# Substitutions in a nanobody modelled against a Streptomyces peptidase inhibitor family I36 protein

Target (*Streptomyces* peptidase inhibitor family I36 protein): MAGKVHVFTGKDYNGASADLEVGTYNLGDGTGSVGNDSITSVKVEPGYQVTLYKDRDCQGNSQTFLYNVPLLPNGLNDTVSSVKVEPLPEPPADSEEVIFIQPPAIMG

Starting nanobody (numbered sequentially, like the target): EVQLVESGGGLVQAGGSLRLFCAASGFTISGYVMAWLRQAPGKRREWVALISDTGEPRYADSVKDRFTISRDNAKNTVSLQMNSLKPEDTAIYFCARLDNSYWDLWGQGTQVTVSS

Backbone model:
């Protein structure tokens, strides 16, 4: 299946759809039959997240989902104008006190 | 005041199984996406499994079909059943909370060592 996030104009993953790779999208600009203010449901592939914005260019009120949403919440359903698709945030590397008990070899 | 505490790690031979436990205190796990991350020596910390607030699990490809994440909201715990363990699963395993696209809480970790 192409894309990391799949957006649909109907509930329960029905209606017209578009498959989105990592990136930002203004709906109606190259998103096929999925236009502005039309998204009703989304599927999110494991390891990714989608942020749905009420205004274009990833502006305005937004909500982020890490899982499939068969019907967007009332305040967001049919109001989405732009979409950001990202991998899950990278967990902190070594940060937050991960102590390496074995010291580096002093030979070096 | 809020914390996650992992347990259940240890040394196991390849092909074996372990079950990790995570106890949350200072907050209730209801409403949060919870996860297991791991970090092998010299490698970046990576997500392994996550479970939605409604119980939907997701897995990294490297552990799919071998690991099972579960949550018990009544006991405020998350667990990870690890089967068919391989040496490449050797890592420190961390229980974590994901809040609004942030890994904003994790524990000290529990060591899992898989010998060949």
């Amino acid at each position: 299946m192409a894309g990391k996030v799949h957006v649909f104009t109907g509930k329960d993953y029905n209606g017209a759809s578009a498959d989105l790779e990592v990136g930002t999208y203004n709906l109606g600009d190259g998103t096929g039959s999925v236009g502005n203010d039309s998204i009703t449901s989304v599927k999110v592939e494991p390891g990714y997240q989608v942020t749905l914005y009420k205004d274009r260019d990833c502006q305005g009120n937004s909500q982020t989902f890490l899982y499939n949403v068969p019907l967007l919440p009332n305040g967001l359903n049919d109001t989405v104008s732009s979409v950001k698709v990202e991998p899950l945030p990278e967990p902190p590397a070594d940060s937050e006190e991960v102590i390496f008990i074995q010291p580096p070899a002093i030979m070096g | 005041e809020v914390q996650l505490v992992e347990s259940g790690g240890g040394l196991v031979q390849a092909g074996g199984s372990l079950r990790l436990f995570c106890a949350a205190s200072g907050f209730t796990i209801s409403g949060y996406v919870m996860a297991w991350l791991r970090q092998a020596p010299g490698k970046r910390r990576e997500w392994v499994a996550l479970i939605s607030d409604t119980g939907e699990p997701r897995y990294a490809d490297s552990v799919k079909d071998r690991f099972t994440i579960s949550r018990d909201n009544a006991k405020n715990t998350v667990s990870l059943q690890m089967n068919s363990l391989k040496p490449e699963d050797t890592a420190i395993y961390f229980c974590a909370r994901l809040d609004n696209s942030y890994w904003d809480l994790w524990g000290q970790g529990t060591q899992v060592t898989v010998s060949s």

All structures and binding effects described here were computed, and would need to be confirmed by experiment.

## E56I

Following E56I, the nanobody was predicted to bind less tightly than the starting sequence, which remained the working design. E56, in CDR2, had only grazed target Y67 and N68. The variant could not be placed reliably, which such faint contacts did not explain.

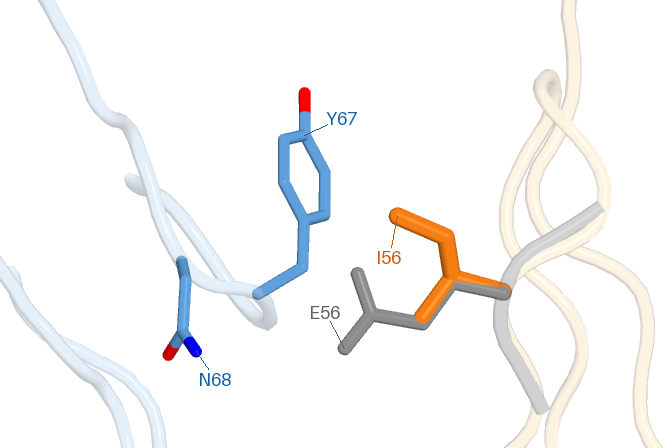
E56I overlaid on the earlier pose, with the old side chain gray, the new one orange, and target Y67 and N68 blue. Only one of the repeated predictions is pictured each time, with dashes for its possible hydrogen bonds; the text goes by what most predictions agree on, which may be fewer bonds.

## R58S + S101L

R58S + S101L was evaluated, and the predicted effect was unfavorable. R58 (CDR2) had hydrogen-bonded to target N68 and the V44 backbone while lying against P46 and Y67. S101 (CDR3) had hydrogen-bonded to target Q49. No dependable complex emerged, and either substitution could have been responsible.

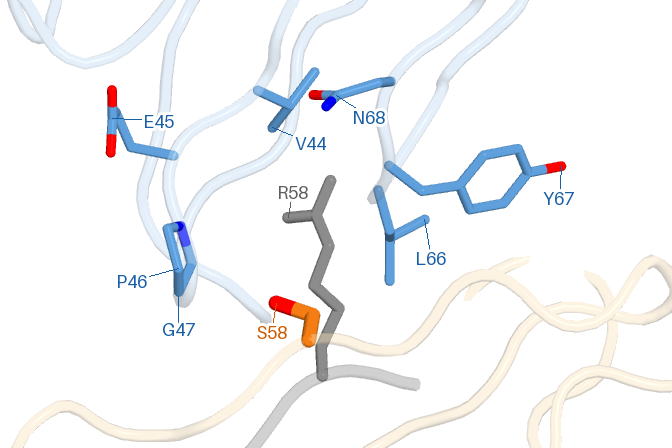
R58S near target V44, P46, Y67 and N68.

## R58N

R58N weakened predicted binding and left the binding mode uncertain. Asparagine is polar but much shorter than arginine, and probably could not span target V44, P46, Y67 and N68 at once.

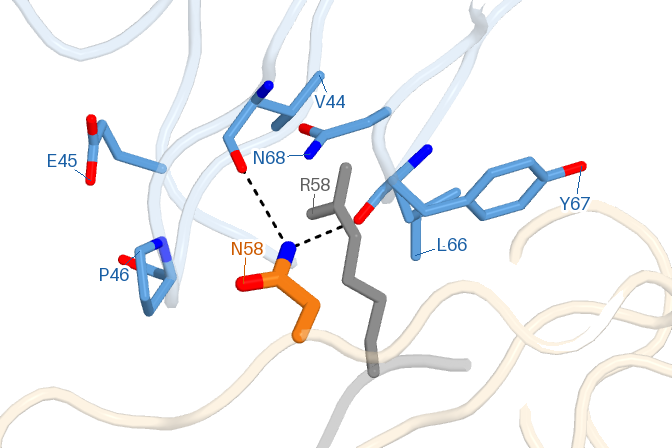
R58N near target V44, P46, Y67 and N68.

## S52V + S101G

With S52V + S101G, looser binding was expected. S52 (CDR2) had rested against target Y67. Valine added branched bulk there, while glycine removed the hydroxyl that bonded to target Q49. Without a credible model of the complex, the two effects could not be separated.

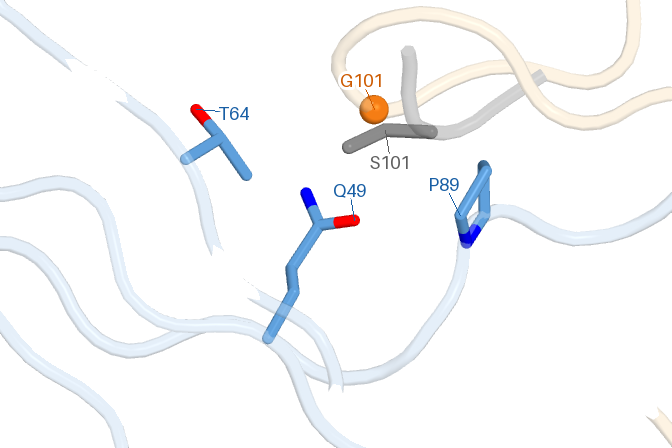
S101G near target Q49, T64 and P89.

## L98I + S101G + Y102V

For L98I + S101G + Y102V, all in CDR3, the computed effect was neutral, and the working design was kept. I98 retained leucine's contact with target L66 but not with P89. G101 lost the bond to target Q49, and V102 gave up a faint touch on P89. The nanobody shifted, and its R58 left target P46. Together, these losses appeared tolerable.

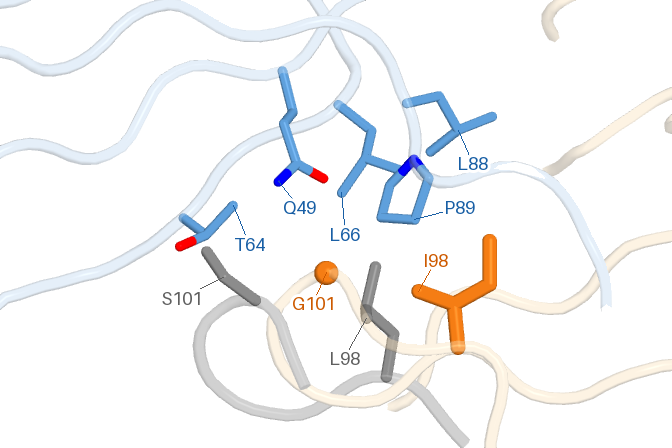
S101G and L98I near target Q49, T64, L66 and P89.

## S101A

S101A left predicted binding about unchanged and was not adopted. The nanobody shifted, and alanine merely brushed target Q49, T64 and P89. The serine's hydrogen bond to Q49 therefore seemed dispensable.

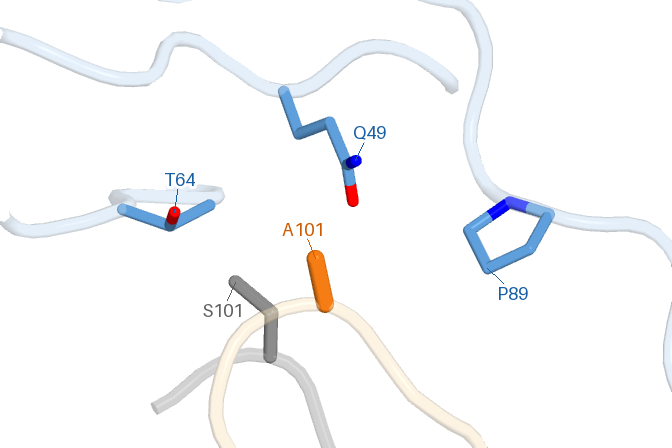
S101A near target Q49, T64 and P89.

## W103F

Following W103F, modelled binding was weaker. W103 (CDR3) had lain against target P89, P91 and P92 and hydrogen-bonded to the P89 backbone. The variant's placement was unresolved, plausibly because phenylalanine offers prolines a smaller face and lacks the indole NH donor.

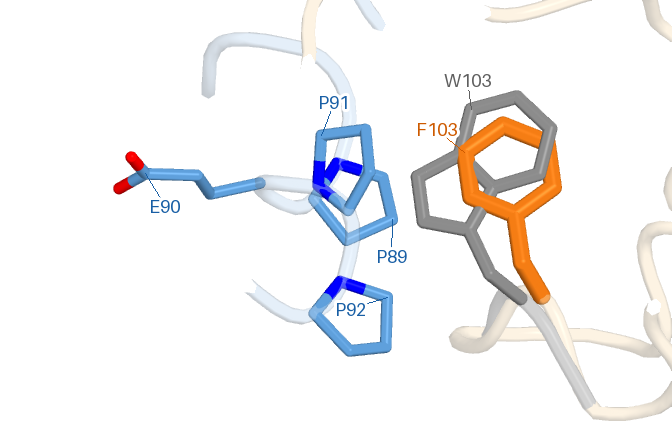
W103F overlaid on the earlier pose, near target P89, P91 and P92.

## R58A

The prediction for R58A was unfavorable, with no trustworthy binding mode. A methyl group cannot supply arginine's hydrogen bonds to target V44 and N68 or its reach across P46 and Y67, which likely accounted for the decline.

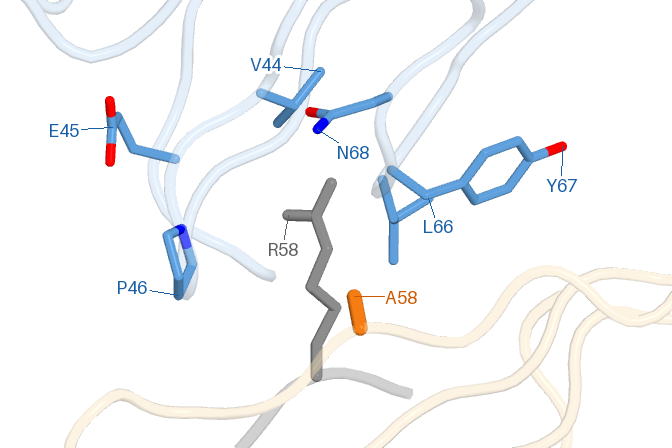
R58A near target V44, P46, Y67 and N68.

## S52L + Y102R

S52L + Y102R reduced computed affinity. Leucine enlarged the small residue beside target Y67, and arginine introduced a charge where tyrosine had skimmed target P89. Crowding at Y67 was conceivable, but the complex was too uncertain to implicate either substitution.

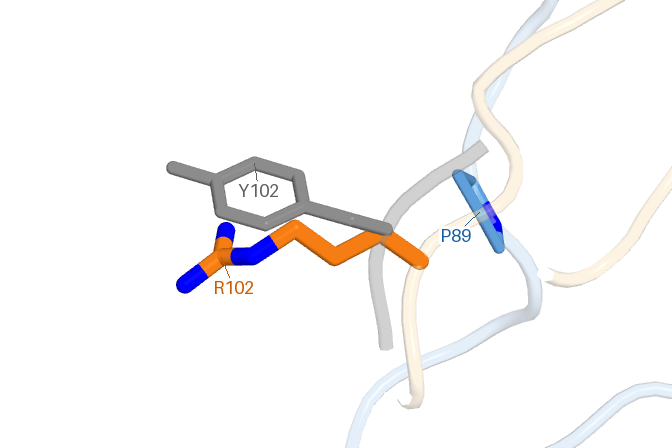
Y102R near target P89.

## R58K + Y59S + L98G

With R58K + Y59S + L98G, the nanobody was expected to bind less tightly, and no convincing arrangement was found. Lysine kept the charge but lacked arginine's several donor nitrogens. Serine replaced a CDR2 tyrosine marginally touching target P46, and glycine removed the side chain covering target L66 and P89. Any of these could have contributed.

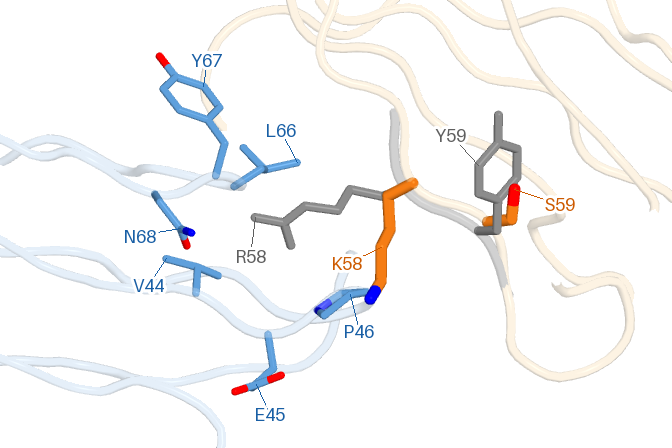
R58K and Y59S overlaid on the earlier pose, near target V44, P46, Y67 and N68.

## R58K + Y59I + S101A

R58K + Y59I + S101A was assessed as unfavorable for predicted binding, and its orientation was undetermined. Because S101A alone had been neutral, suspicion fell on the CDR2 pair. R58 had made far more extensive contact than Y59, making lysine the likelier cause.

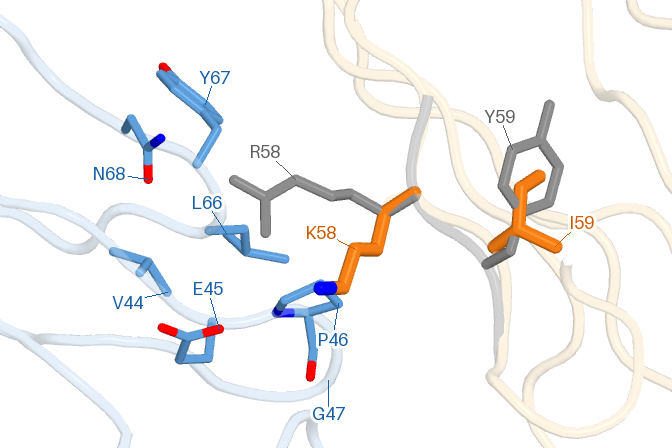
R58K and Y59I overlaid on the earlier pose, near target V44, P46, Y67 and N68.

## L98F

L98F weakened modelled binding. It exchanged the flexible aliphatic group on target L66 and P89 for a rigid, nonpolar ring. No reliable complex resulted, so the contacts could not show why.

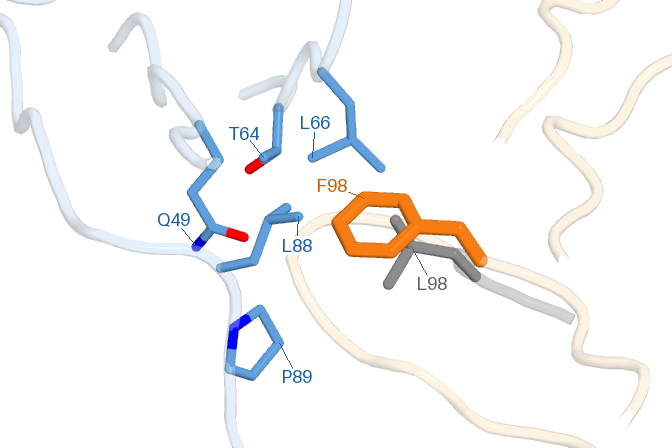
L98F near target Q49, L66 and P89.

## I29F + Y59R + L98Y

Following I29F + Y59R + L98Y, binding was predicted to be tighter, and this variant became the working design. Y98 preserved the packing on target L66 and P89 and added a hydrogen bond to Q49, which phenylalanine's side chain could not form. Neither F29 (CDR1) nor R59 made steady target contact.

The nanobody repositioned, bringing its V33 against target Y67, which also gained backbone hydrogen bonds with nanobody S52 and E56. S101 switched its bond from target Q49 to T64, and W103 left target P91. The tyrosine hydroxyl was a plausible source of the gain, but was not tested alone.

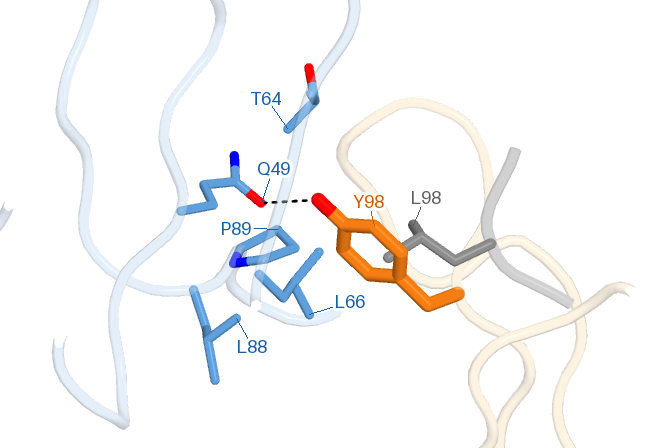
L98Y near target Q49, L66 and P89.

## T54V + R58N + Y102P

For T54V + R58N + Y102P, the computed effect was unfavorable. Position 54 (CDR2) stayed clear of the target. N58 kept arginine's contacts with target Y67 and the L66 backbone, but lost V44, P46 and N68. In the shifted complex, P102 met target P89 and nanobody L50 met L66 and Y67, while the hydrogen bonds from S52, E56 and S101 disappeared. The shorter reach at position 58 probably contributed, as R58N alone had suggested.

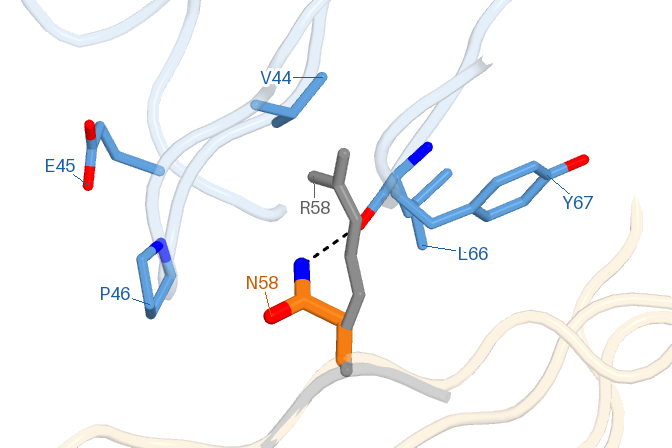
R58N near target V44, P46, L66 and Y67, with the old nanobody overlaid on the new pose.

## W103M

W103M sharply weakened predicted binding and gave no well-defined complex. Tryptophan had packed against target P89 and bonded to its backbone. Methionine has neither a ring nor a side-chain donor, suggesting again that hydrophobicity alone was insufficient.

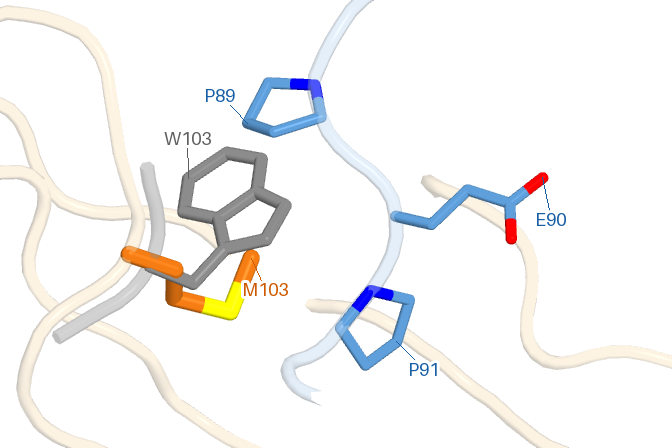
W103M overlaid on the earlier pose, near target P89, E90 and P91.

## E56I + R58Y

With E56I + R58Y, binding was expected to be much weaker, and the docking was unreliable. E56 had by then gained packing and a backbone hydrogen bond with target Y67. Tyrosine was unlikely to reproduce arginine's bonds to target V44, L66 and N68, although isoleucine may also have been costly.

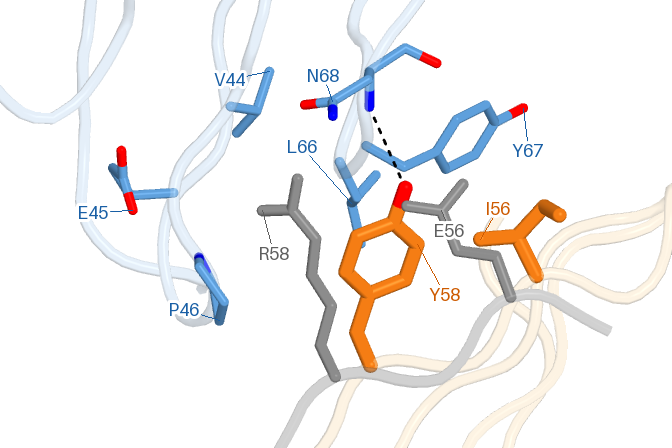
R58Y and E56I near target V44, L66, Y67 and N68.

## S101L + Y102A

S101L + Y102A was evaluated, and the prediction was favorable, making this the working design. L101 replaced a hydrogen bond to target T64 with packing on that residue, whose methyl group can suit a nonpolar partner. A102, like tyrosine, only skirted target P89.

As the complex shifted, nanobody L50 gained target L66 and W103 gained target L88, while V33's contact and the S52 and E56 backbone bonds with target Y67 were lost. Added nonpolar packing may have outweighed those losses, though neither substitution could be credited alone.

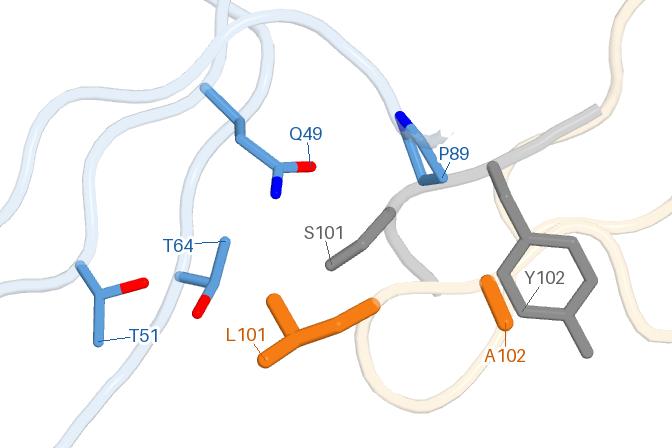
S101L and Y102A near target Q49, T64 and P89.

## L50I + Y98W

L50I + Y98W greatly reduced computed affinity, leaving no credible binding mode. Isoleucine moved the branch point of the CDR2 side chain resting on target L66 and L88. Tryptophan enlarged the ring on target L66 and P89 and removed the hydroxyl available to Q49. Either could have disturbed the fit around L66.

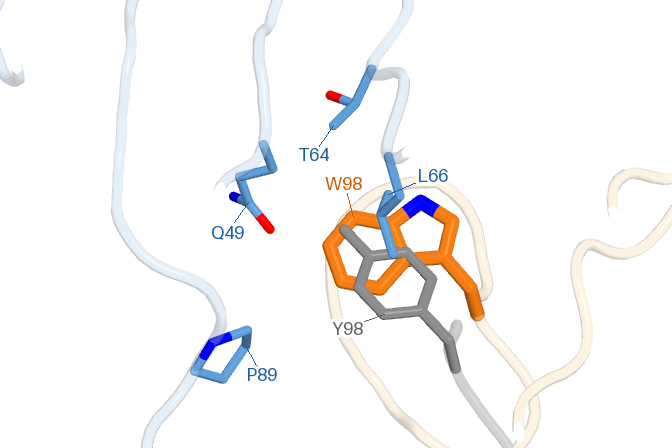
Y98W near target Q49, L66 and P89.

## D53P

Following D53P, the nanobody was predicted to bind more tightly, and the substitution was retained. Aspartate had hardly reached target Y67, whereas proline packed against it. Proline rings pair well with aromatic faces, and a stiffer CDR2 may also have helped.

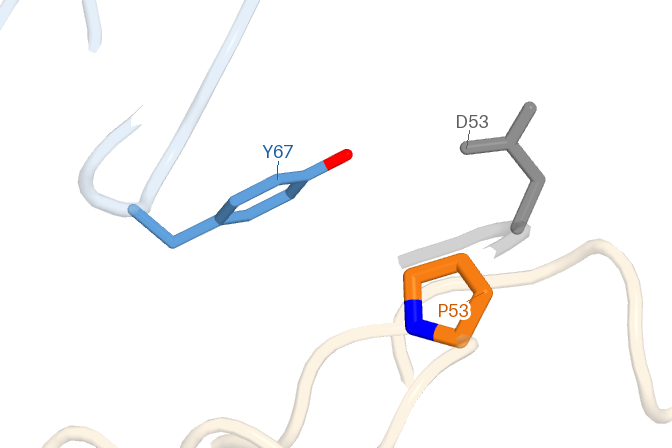
D53P beside target Y67.

## Final design

The best design carried I29F + D53P + Y59R + L98Y + S101L + Y102A. It was predicted to bind far better than the starting nanobody, with moderate confidence in the modelled interface.

Final sequence: EVQLVESGGGLVQAGGSLRLFCAASGFTFSGYVMAWLRQAPGKRREWVALISPTGEPRRADSVKDRFTISRDNAKNTVSLQMNSLKPEDTAIYFCARYDNLAWDLWGQGTQVTVSS

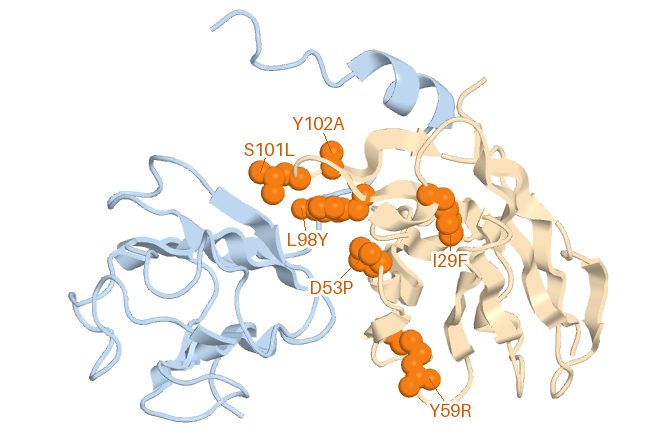
The final complex, with the target pale blue, the nanobody pale orange, and side chains differing from the start as orange spheres.

## What the predictions favored

The predictions favored a largely nonpolar interface secured by a few hydrogen bonds. Nanobody R58 supplied a long polar side chain spanning target V44, P46, Y67 and N68, and every variant replacing it fared worse. W103 supplied a broad ring and a donor for the target's proline-rich stretch around P89. Framework L37, R45, W47 and W106, which were never varied, covered target P46, G47, L88, P91 and P92.

Target Y67 suited proline at nanobody position 53, alongside V33 and a small S52. Target L66 was covered by nanobody L50 and Y98, the latter also bonding to Q49, and target T64 accepted leucine at position 101. Support for Y98 and L101 came only from combined substitutions.

The models argued against replacing R58 or W103, and against isoleucine at position 56 or phenylalanine at 98. Larger residues at 52 and the L50I + Y98W pair were also disfavored, although the individual causes remained unresolved.